Scientist: How does a binder cover a surface where greasy side chains, acidic groups and strand backbone lie side by side? That is the problem posed by this site on a GNAT family acetyltransferase from Tetrahymena thermophila.

The target sequence: MQLLKSNTIKIKTYYSHKLKTEMVAIYNPGNMEDEDILVIYDQVELLQNQVPCYHFYIVCKQDMNIAGHISLRTKTSYEEEYLWGNMGYTVNPKYQGRRYAYKASKLVIGFARKCKMNQIYMTVDPTNIASIKTILNLGGYYLETIEVPKDSSLYQVEQCDISCRYCVYI

The starting nanobody: QVQLQESGGGLVQAGGSLRLSCAASGTNFYRTFLGWYRQAPGKERELVAGITSSESTIYADSVKSRFTISRDNAKNTVYLQMNSLKPEDTAVYYCAAYHVRYGIYDYWGQGTQVTVSS

A model of the two together, with the target as the first chain:
């Protein structure tokens, strides 16, 4: 599988309460599409823990409007990334019910494979039935339900006490 | 409050060129999708061109190779270079910025008229 053009950057990662310096490849995803949507590359962001997070817009081909956003974190070995998982998405209300989260996830998984990832972790509020169905349709396998720490960024954003973790082998 | 202001529209003969500009005030364009849209009378608004923070671009098929979108983040400005204009390009052109947090376009300009005569 051909890697996309990449740069290598020096990052600092926080693991087991120790700061490490490591070299991490940054790939250029390019734009992706299927018959109904475009997934266009926005940027790679280095999160607070220096974890690369790729950002994409989901575009509806019928009206060419932004239908949502999808992101991919390429590491989940640190506690906060463990809570957030690798991949997350939001589909705007007007475009919900069209399987766009599923379609966009399939495309981003293609990019994740080019990044040499073997699995995608996804976390979801157990009451979010639509997202759970999407994860299952991707071939996701339930791993565990975890308590979300109240001082975590996930709690601050989602206001949830528990989260379900799933894995998609890719 | 973010405000978007388009400029550069006008009347031009078929085959001519125009350059539209859209300037923002109130915040910066960092981490935003910027788009040019157009609406002809009796038609729905359609995307003409869009550009991301990484300068990845998309274009409507009807304008591909004739129009070029670009951005200058230092000036908080997005541009649309329109070449080889055709009468069917006649429309009001709008600048828009999409804010990731809310998942909708937060900001639209007032529009600038482009009229292409035969």
């Amino acid at each position: 599988m051909q890697l996309l053009k990449s740069n290598t950057i020096k990052i600092k990662t926080y693991y087991s309460h120790k700061l490490k310096t490591e070299m991490v490849a940054i790939y250029n995803p390019g734009n992706m599409e299927d018959e109904d949507i475009l997934v266009i590359y926005d940027q790679v962001e280095l999160l607070q823990n220096q974890v690369p997070c790729y950002h994409f817009y989901i575009v509806c081909k019928q009206d060419m409007n932004i239908a949502g956003h999808i992101s991919l974190r390429t590491k989940t070995s640190y506690e906060e990334e463990y809570l957030w998982g690798n991949m997350g998405y939001t589909v705007n209300p007007k475009y919900q019910g069209r399987r766009y989260a599923y379609k966009a996830s399939k495309l981003v998984i293609g990019f994740a494979r080019k990044c040499k990832m073997n699995q995608i972790y996804m976390t979801v509020d157990p009451t979010n039935i639509a997202s759970i169905k999407t994860i299952l349709n991707l071939g996701g396998y339930y791993l565990e339900t975890i308590e979300v720490p109240k001082d975590s960024s996930l709690y601050q954003v989602e206001q949830c006490d528990i989260s379900c973790r799933y894995c998609v082998y890719i | 409050q973010v405000q978007l202001q388009e400029s550069g529209g006008g009347l031009v003969q078929a085959g001519g060129s125009l350059r539209l500009s859209c300037a923002a005030s109130g915040t910066n364009f960092y981490r935003t999708f910027l788009g040019w849209y157009r609406q002809a009378p009796g038609k729905e608004r359609e995307l003409v061109a869009g550009i991301t923070s990484s300068e990845s671009t998309i274009y409507a098929d009807s304008v591909k190779s004739r129009f070029t979108i670009s951005r200058d983040n230092a000036k908080n400005t997005v541009y649309l270079q329109m070449n080889s204009l055709k009468p069917e390009d006649t429309a009001v052109y709008y600048c828009a910025a999409y804010h990731v947090r809310y998942g909708i376009y937060d900001y639209w300009g007032q529009g600038t008229q482009v009229t292409v005569s035969s």

Colleague: Every structure and binding effect we discuss is computed, not measured. Numbering runs sequentially along each chain, without an antibody scheme.

Scientist: The first step is F33M+Y105R. In the binder's CDR1, Phe33 rests on target Ile40, Tyr57 and Ile66, while Tyr105 in CDR3 grazes Ile66. Which way does binding move?

Colleague: Downward, by prediction. No reliable pose emerges, so contacts cannot explain it, though flexible methionine may cover that hydrophobic patch less well than a ring.

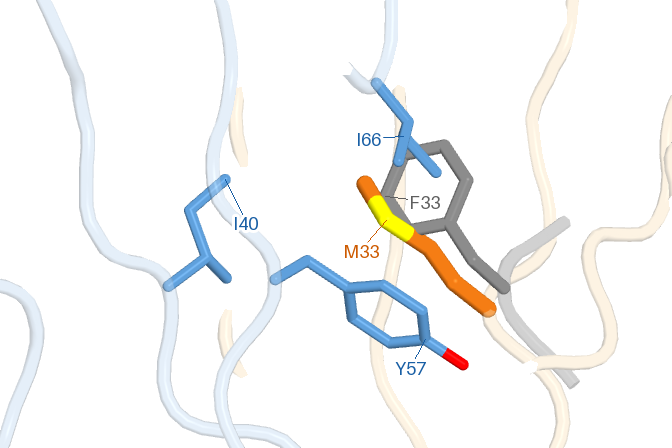
F33M near Ile40, Tyr57 and Ile66, with the old side chain gray, the new one orange and target residues blue. Throughout, dashed lines are the polar contacts of just the one model drawn; a bond that most other predictions lack is treated as absent in the text.

Scientist: F33Y+S54N changes the same ring plus CDR2's Ser54, which hydrogen-bonds to the target backbone at Tyr41 and Asp42. Keep or toss?

Colleague: Toss; predicted binding is far worse. The pose is again uncertain. Either a hydroxyl in a greasy spot or extra bulk beside the backbone could be responsible.

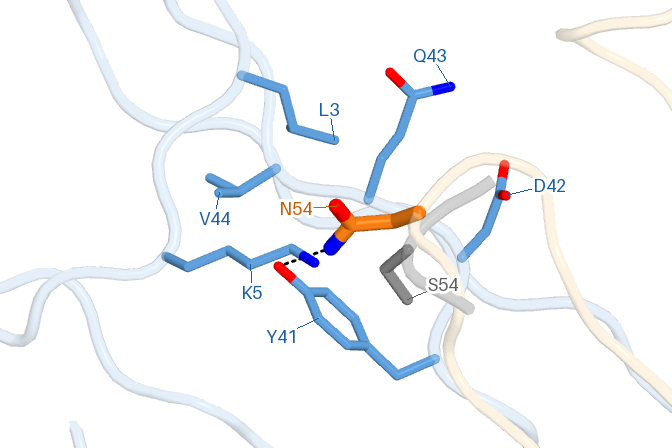
S54N near target Tyr41, Asp42 and Gln43.

Scientist: Could S56N+R101G weaken the interaction? Ser56 in CDR2 bonds to target Tyr41's backbone, and Arg101 in CDR3 has no lasting partner.

Colleague: Unlikely; it should strengthen it greatly, and this becomes the working design. Asn56 keeps the bond and Gly101 makes no steady contact, but binder Tyr102 now meets target Val157, and Ile104 meets Gly68 and His69. Glycine may let CDR3 settle, though neither mutation is tested alone.

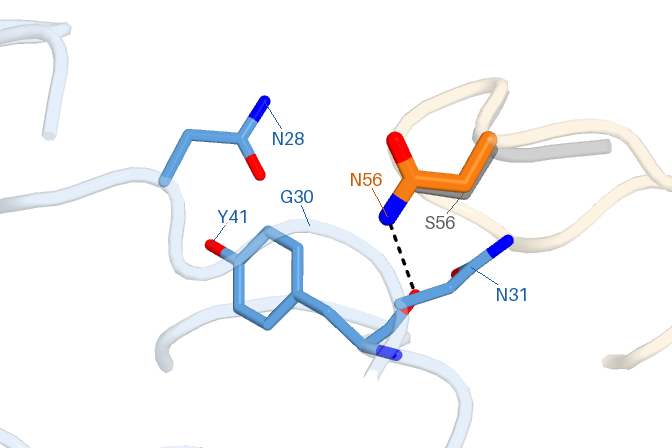
S56N near target Asn28, Asn31 and Tyr41.

Scientist: Thr52 in CDR2 lies against target Ile40, Tyr41 and Asp42, and bonds to Tyr41's backbone. Does T52I reduce binding?

Colleague: Yes, the prediction drops sharply, with no dependable pose. Isoleucine is larger and lacks the hydroxyl, so it probably cannot satisfy that backbone.

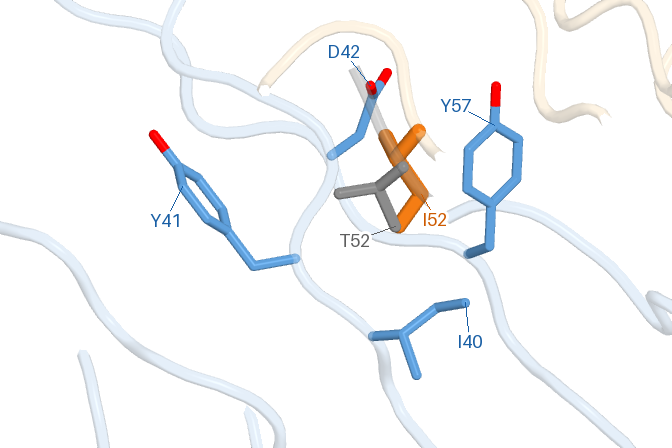
T52I among target Ile40, Tyr41, Asp42 and Tyr57.

Scientist: Ser54 now bonds to target Asp42's backbone, and Tyr102 leans on Val157. Does S54Y+Y102S hold on more tightly?

Colleague: Seemingly not; its modelled grip loosens. Tyr54 reaches target Gln43, but Ser102 only brushes Thr90, and Thr52 loses its Ile40 contact and Tyr41 bond. Those losses may outweigh the gain.

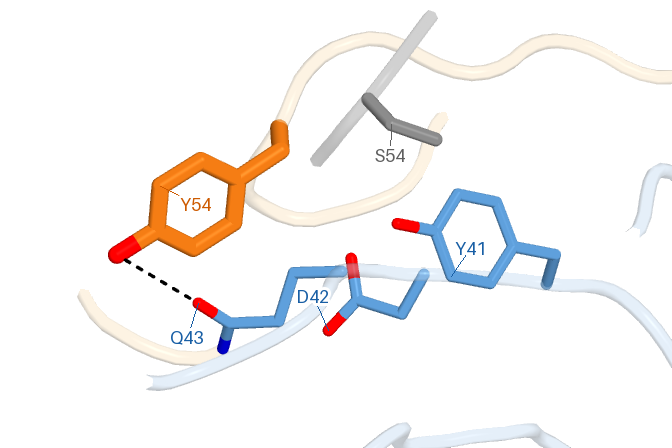
S54Y beside target Tyr41, Asp42 and Gln43.

Scientist: Next is R31Q+Y98D. CDR1's Arg31 forms a salt bridge with target Glu45, touches Gln43 and bonds through its backbone to Tyr57. CDR3's Tyr98 sits on Ile66. Up or down?

Colleague: Steeply down, in the prediction. The pose shifts, Gln31 merely skims Gln43, and Asp98 stays on Ile66. Losing the salt bridge and putting a charge against a hydrocarbon could both hurt.

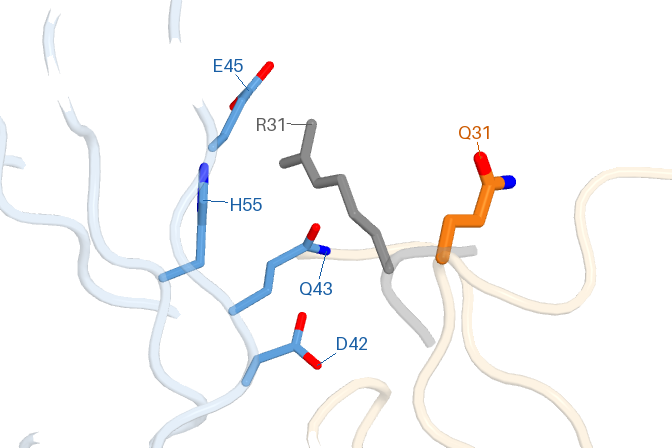
R31Q near target Asp42, Gln43, Glu45 and His55.

Scientist: R31K+Y98H replaces those same partners of Glu45 and Ile66, retaining a positive charge and a ring. Keep or toss?

Colleague: Toss; computed binding worsens greatly. His98 contacts target Ile66 and Tyr57, but Lys31 makes no salt bridge. Arginine's reach and broad charged tip may matter, although His98 could share the blame.

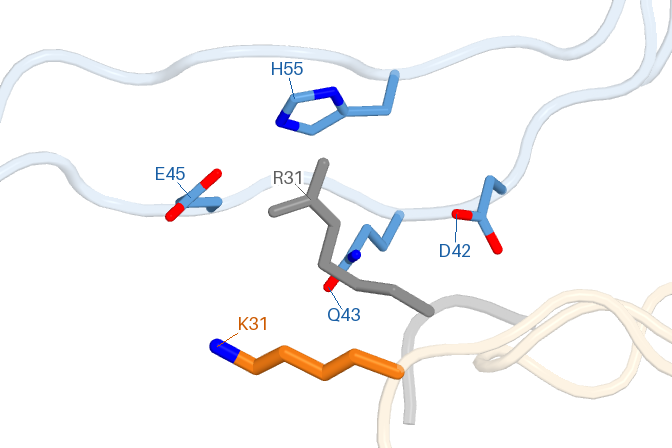
R31K near target Asp42, Gln43, Glu45 and His55.

Scientist: Could Y102R+G103T weaken things? In CDR3, Tyr102 rests on target Val157, and Gly103 currently has no steady contact.

Colleague: Unlikely; binding is predicted to strengthen, so both join the working design. Arg102 bonds to Val157's backbone, Thr103 to target Asn92, and Tyr98 to target Asn65. These polar links plausibly help secure the loop.

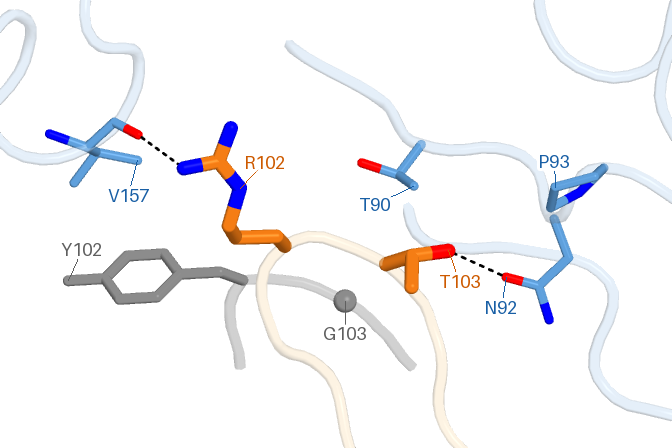
Y102R+G103T near target Thr90, Asn92, Pro93 and Val157.

Scientist: Does T52I+I58L reduce binding? Thr52 contacts target Ile40 and the Tyr41 and Asp42 backbone, while CDR2's Ile58 brushes Asn31 and Met64.

Colleague: Yes, heavily, as modelled. Both new side chains touch Ile40, but position 52 loses its hydrogen bonds, and neighbouring Ser53 loses its bonds to Asp42. Given T52I's earlier result, greasy contact seems a poor substitute for this network.

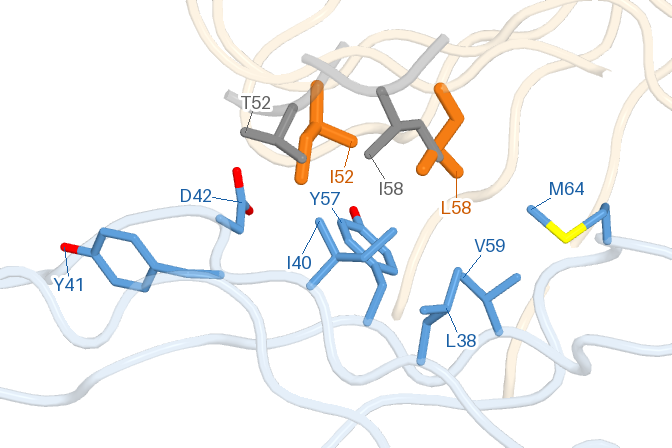
T52I+I58L near target Ile40, Tyr41, Asp42, Tyr57 and Met64.

Scientist: Ser53 in CDR2 bonds to target Asp42 through both backbone and side chain, and touches Gln43. Does S53N grip more tightly?

Colleague: Seemingly not; the predicted hold loosens. Asn53 keeps the backbone bond, but its side chain bonds to Gln43 instead, and Thr52's bond to Asp42 disappears. A short hydroxyl side chain probably fits Asp42 better.

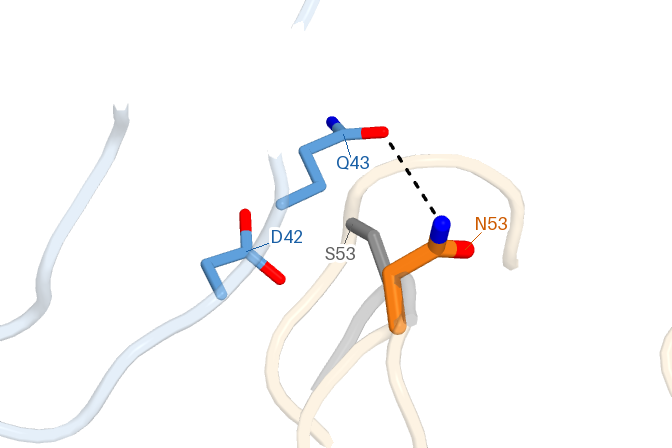
S53N beside target Asp42 and Gln43.

Scientist: CDR3's Val100 sits against target Tyr57 and His69. Which direction for V100Y?

Colleague: Upward; predicted binding improves, and the working design takes it. Tyr100 keeps those neighbours, adds target His55 and hydrogen-bonds to Asp42 and Gln43. Its ring apparently fills spare room while delivering a hydroxyl to polar partners, outweighing lost bonds to target Asn65 and Asn92.

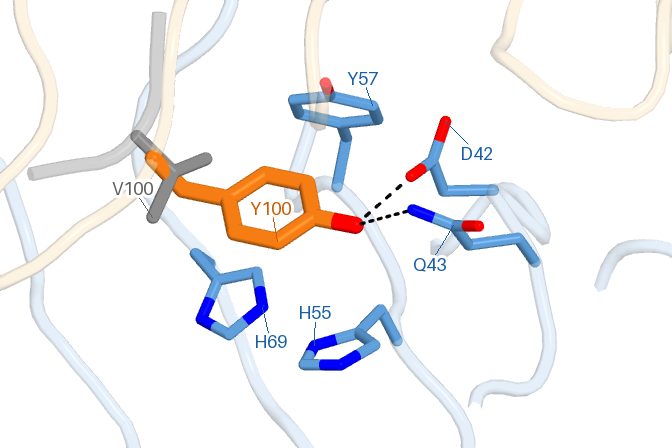
V100Y among target Asp42, Gln43, His55, Tyr57 and His69.

Scientist: Thr52 now nestles against target Ile40, Asp42 and Tyr57, still bonded to Tyr41's backbone. T52S: keep or toss?

Colleague: Toss; the computed loss is large. Ser52 keeps the bond but loses the packing, and Phe33 also leaves Ile40. Together with the isoleucine results, this suggests threonine's methyl and hydroxyl both count.

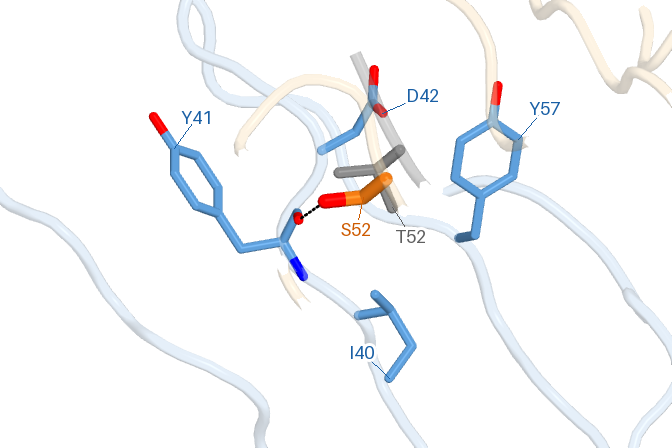
T52S among target Ile40, Tyr41, Asp42 and Tyr57.

Scientist: Could R31F+Y100F weaken the interaction? Arg31 pairs with target Glu45, and Tyr100 bonds to Asp42 and Gln43 while touching His55, Tyr57 and His69.

Colleague: Yes, it likely weakens it greatly. Phe31 touches only Gln43, Phe100 only His69, and binder Tyr30 lets go of Glu45. Polar anchors vanish at both positions, so their costs cannot be separated.

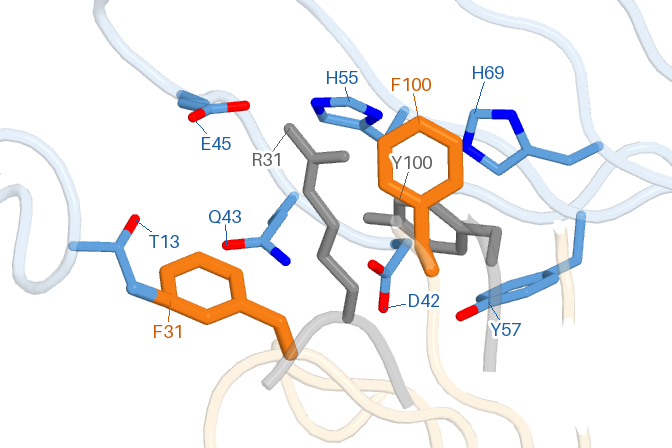
R31F+Y100F near target Asp42, Gln43, Glu45, His55, Tyr57 and His69.

Scientist: Arg102 touches target Val157 and bonds to its backbone. Does R102Y reduce binding?

Colleague: No, predicted binding holds, and the working design retains arginine. Tyr102 lies against target Trp84 and Val157, its backbone bonding to Thr90. One set of contacts seems to substitute for the other.

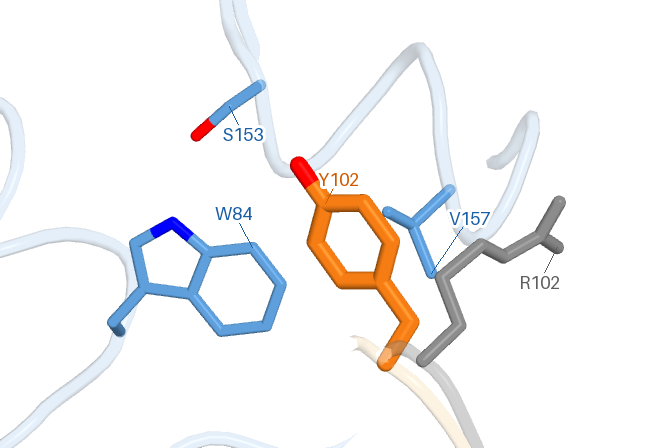
R102Y near target Trp84, Ser153 and Val157.

Scientist: CDR3's Ile104 rests on target Gly68 and His69. Does I104Y hold on more tightly?

Colleague: Seemingly not; its computed grip slackens. Tyr104 finds no steady partner, perhaps because the ring cannot fit where isoleucine does.

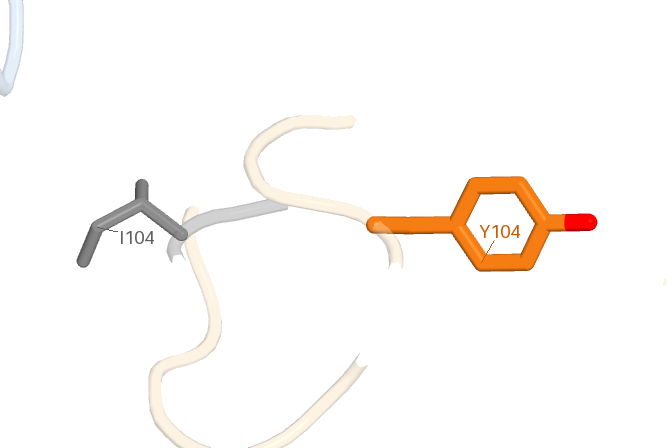
I104Y, with the old binder laid onto the new pose and no target residue close enough to draw.

Scientist: Which design comes out best overall?

Colleague: The one carrying S56N+V100Y+R101G+Y102R+G103T. It is predicted to bind far better than the start, with a confidently modelled interface.

Its sequence: QVQLQESGGGLVQAGGSLRLSCAASGTNFYRTFLGWYRQAPGKERELVAGITSSENTIYADSVKSRFTISRDNAKNTVYLQMNSLKPEDTAVYYCAAYHYGRTIYDYWGQGTQVTVSS

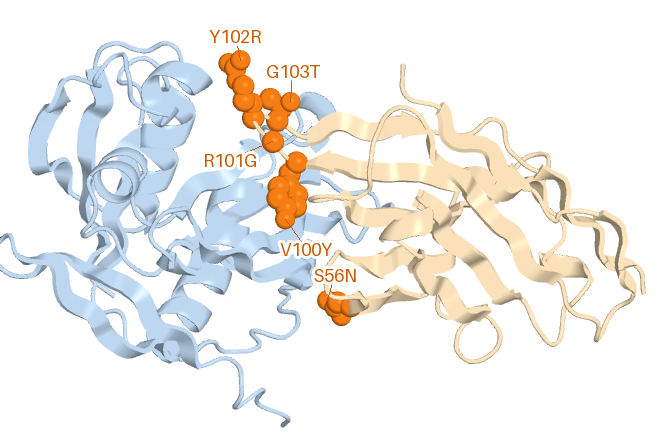
The final complex, with the target pale blue, the binder pale orange and side chains that differ from the start as orange spheres.

Scientist: So what does this target want from a binder?

Colleague: The predictions favor small hydroxyl residues along its Ile40 to Asp42 strand: Thr52 for both packing and hydrogen bonding, Ser53 for Asp42, and probably Ser54, with Asn56 bonding nearby. They favor Tyr100 spanning the target's aromatic residues and its Asp42 and Gln43, and aliphatic Ile104 against Gly68 and His69. Position 102 accepts arginine or tyrosine beside target Val157.

Arg31 facing target Glu45, Phe33 on the hydrophobic patch and Tyr98 on Ile66 also look worth preserving, although they change only in paired mutations. The predictions argue against enlarging or trimming Thr52, lengthening Ser53, placing tyrosine at 104, or trading polar anchors for purely greasy contact.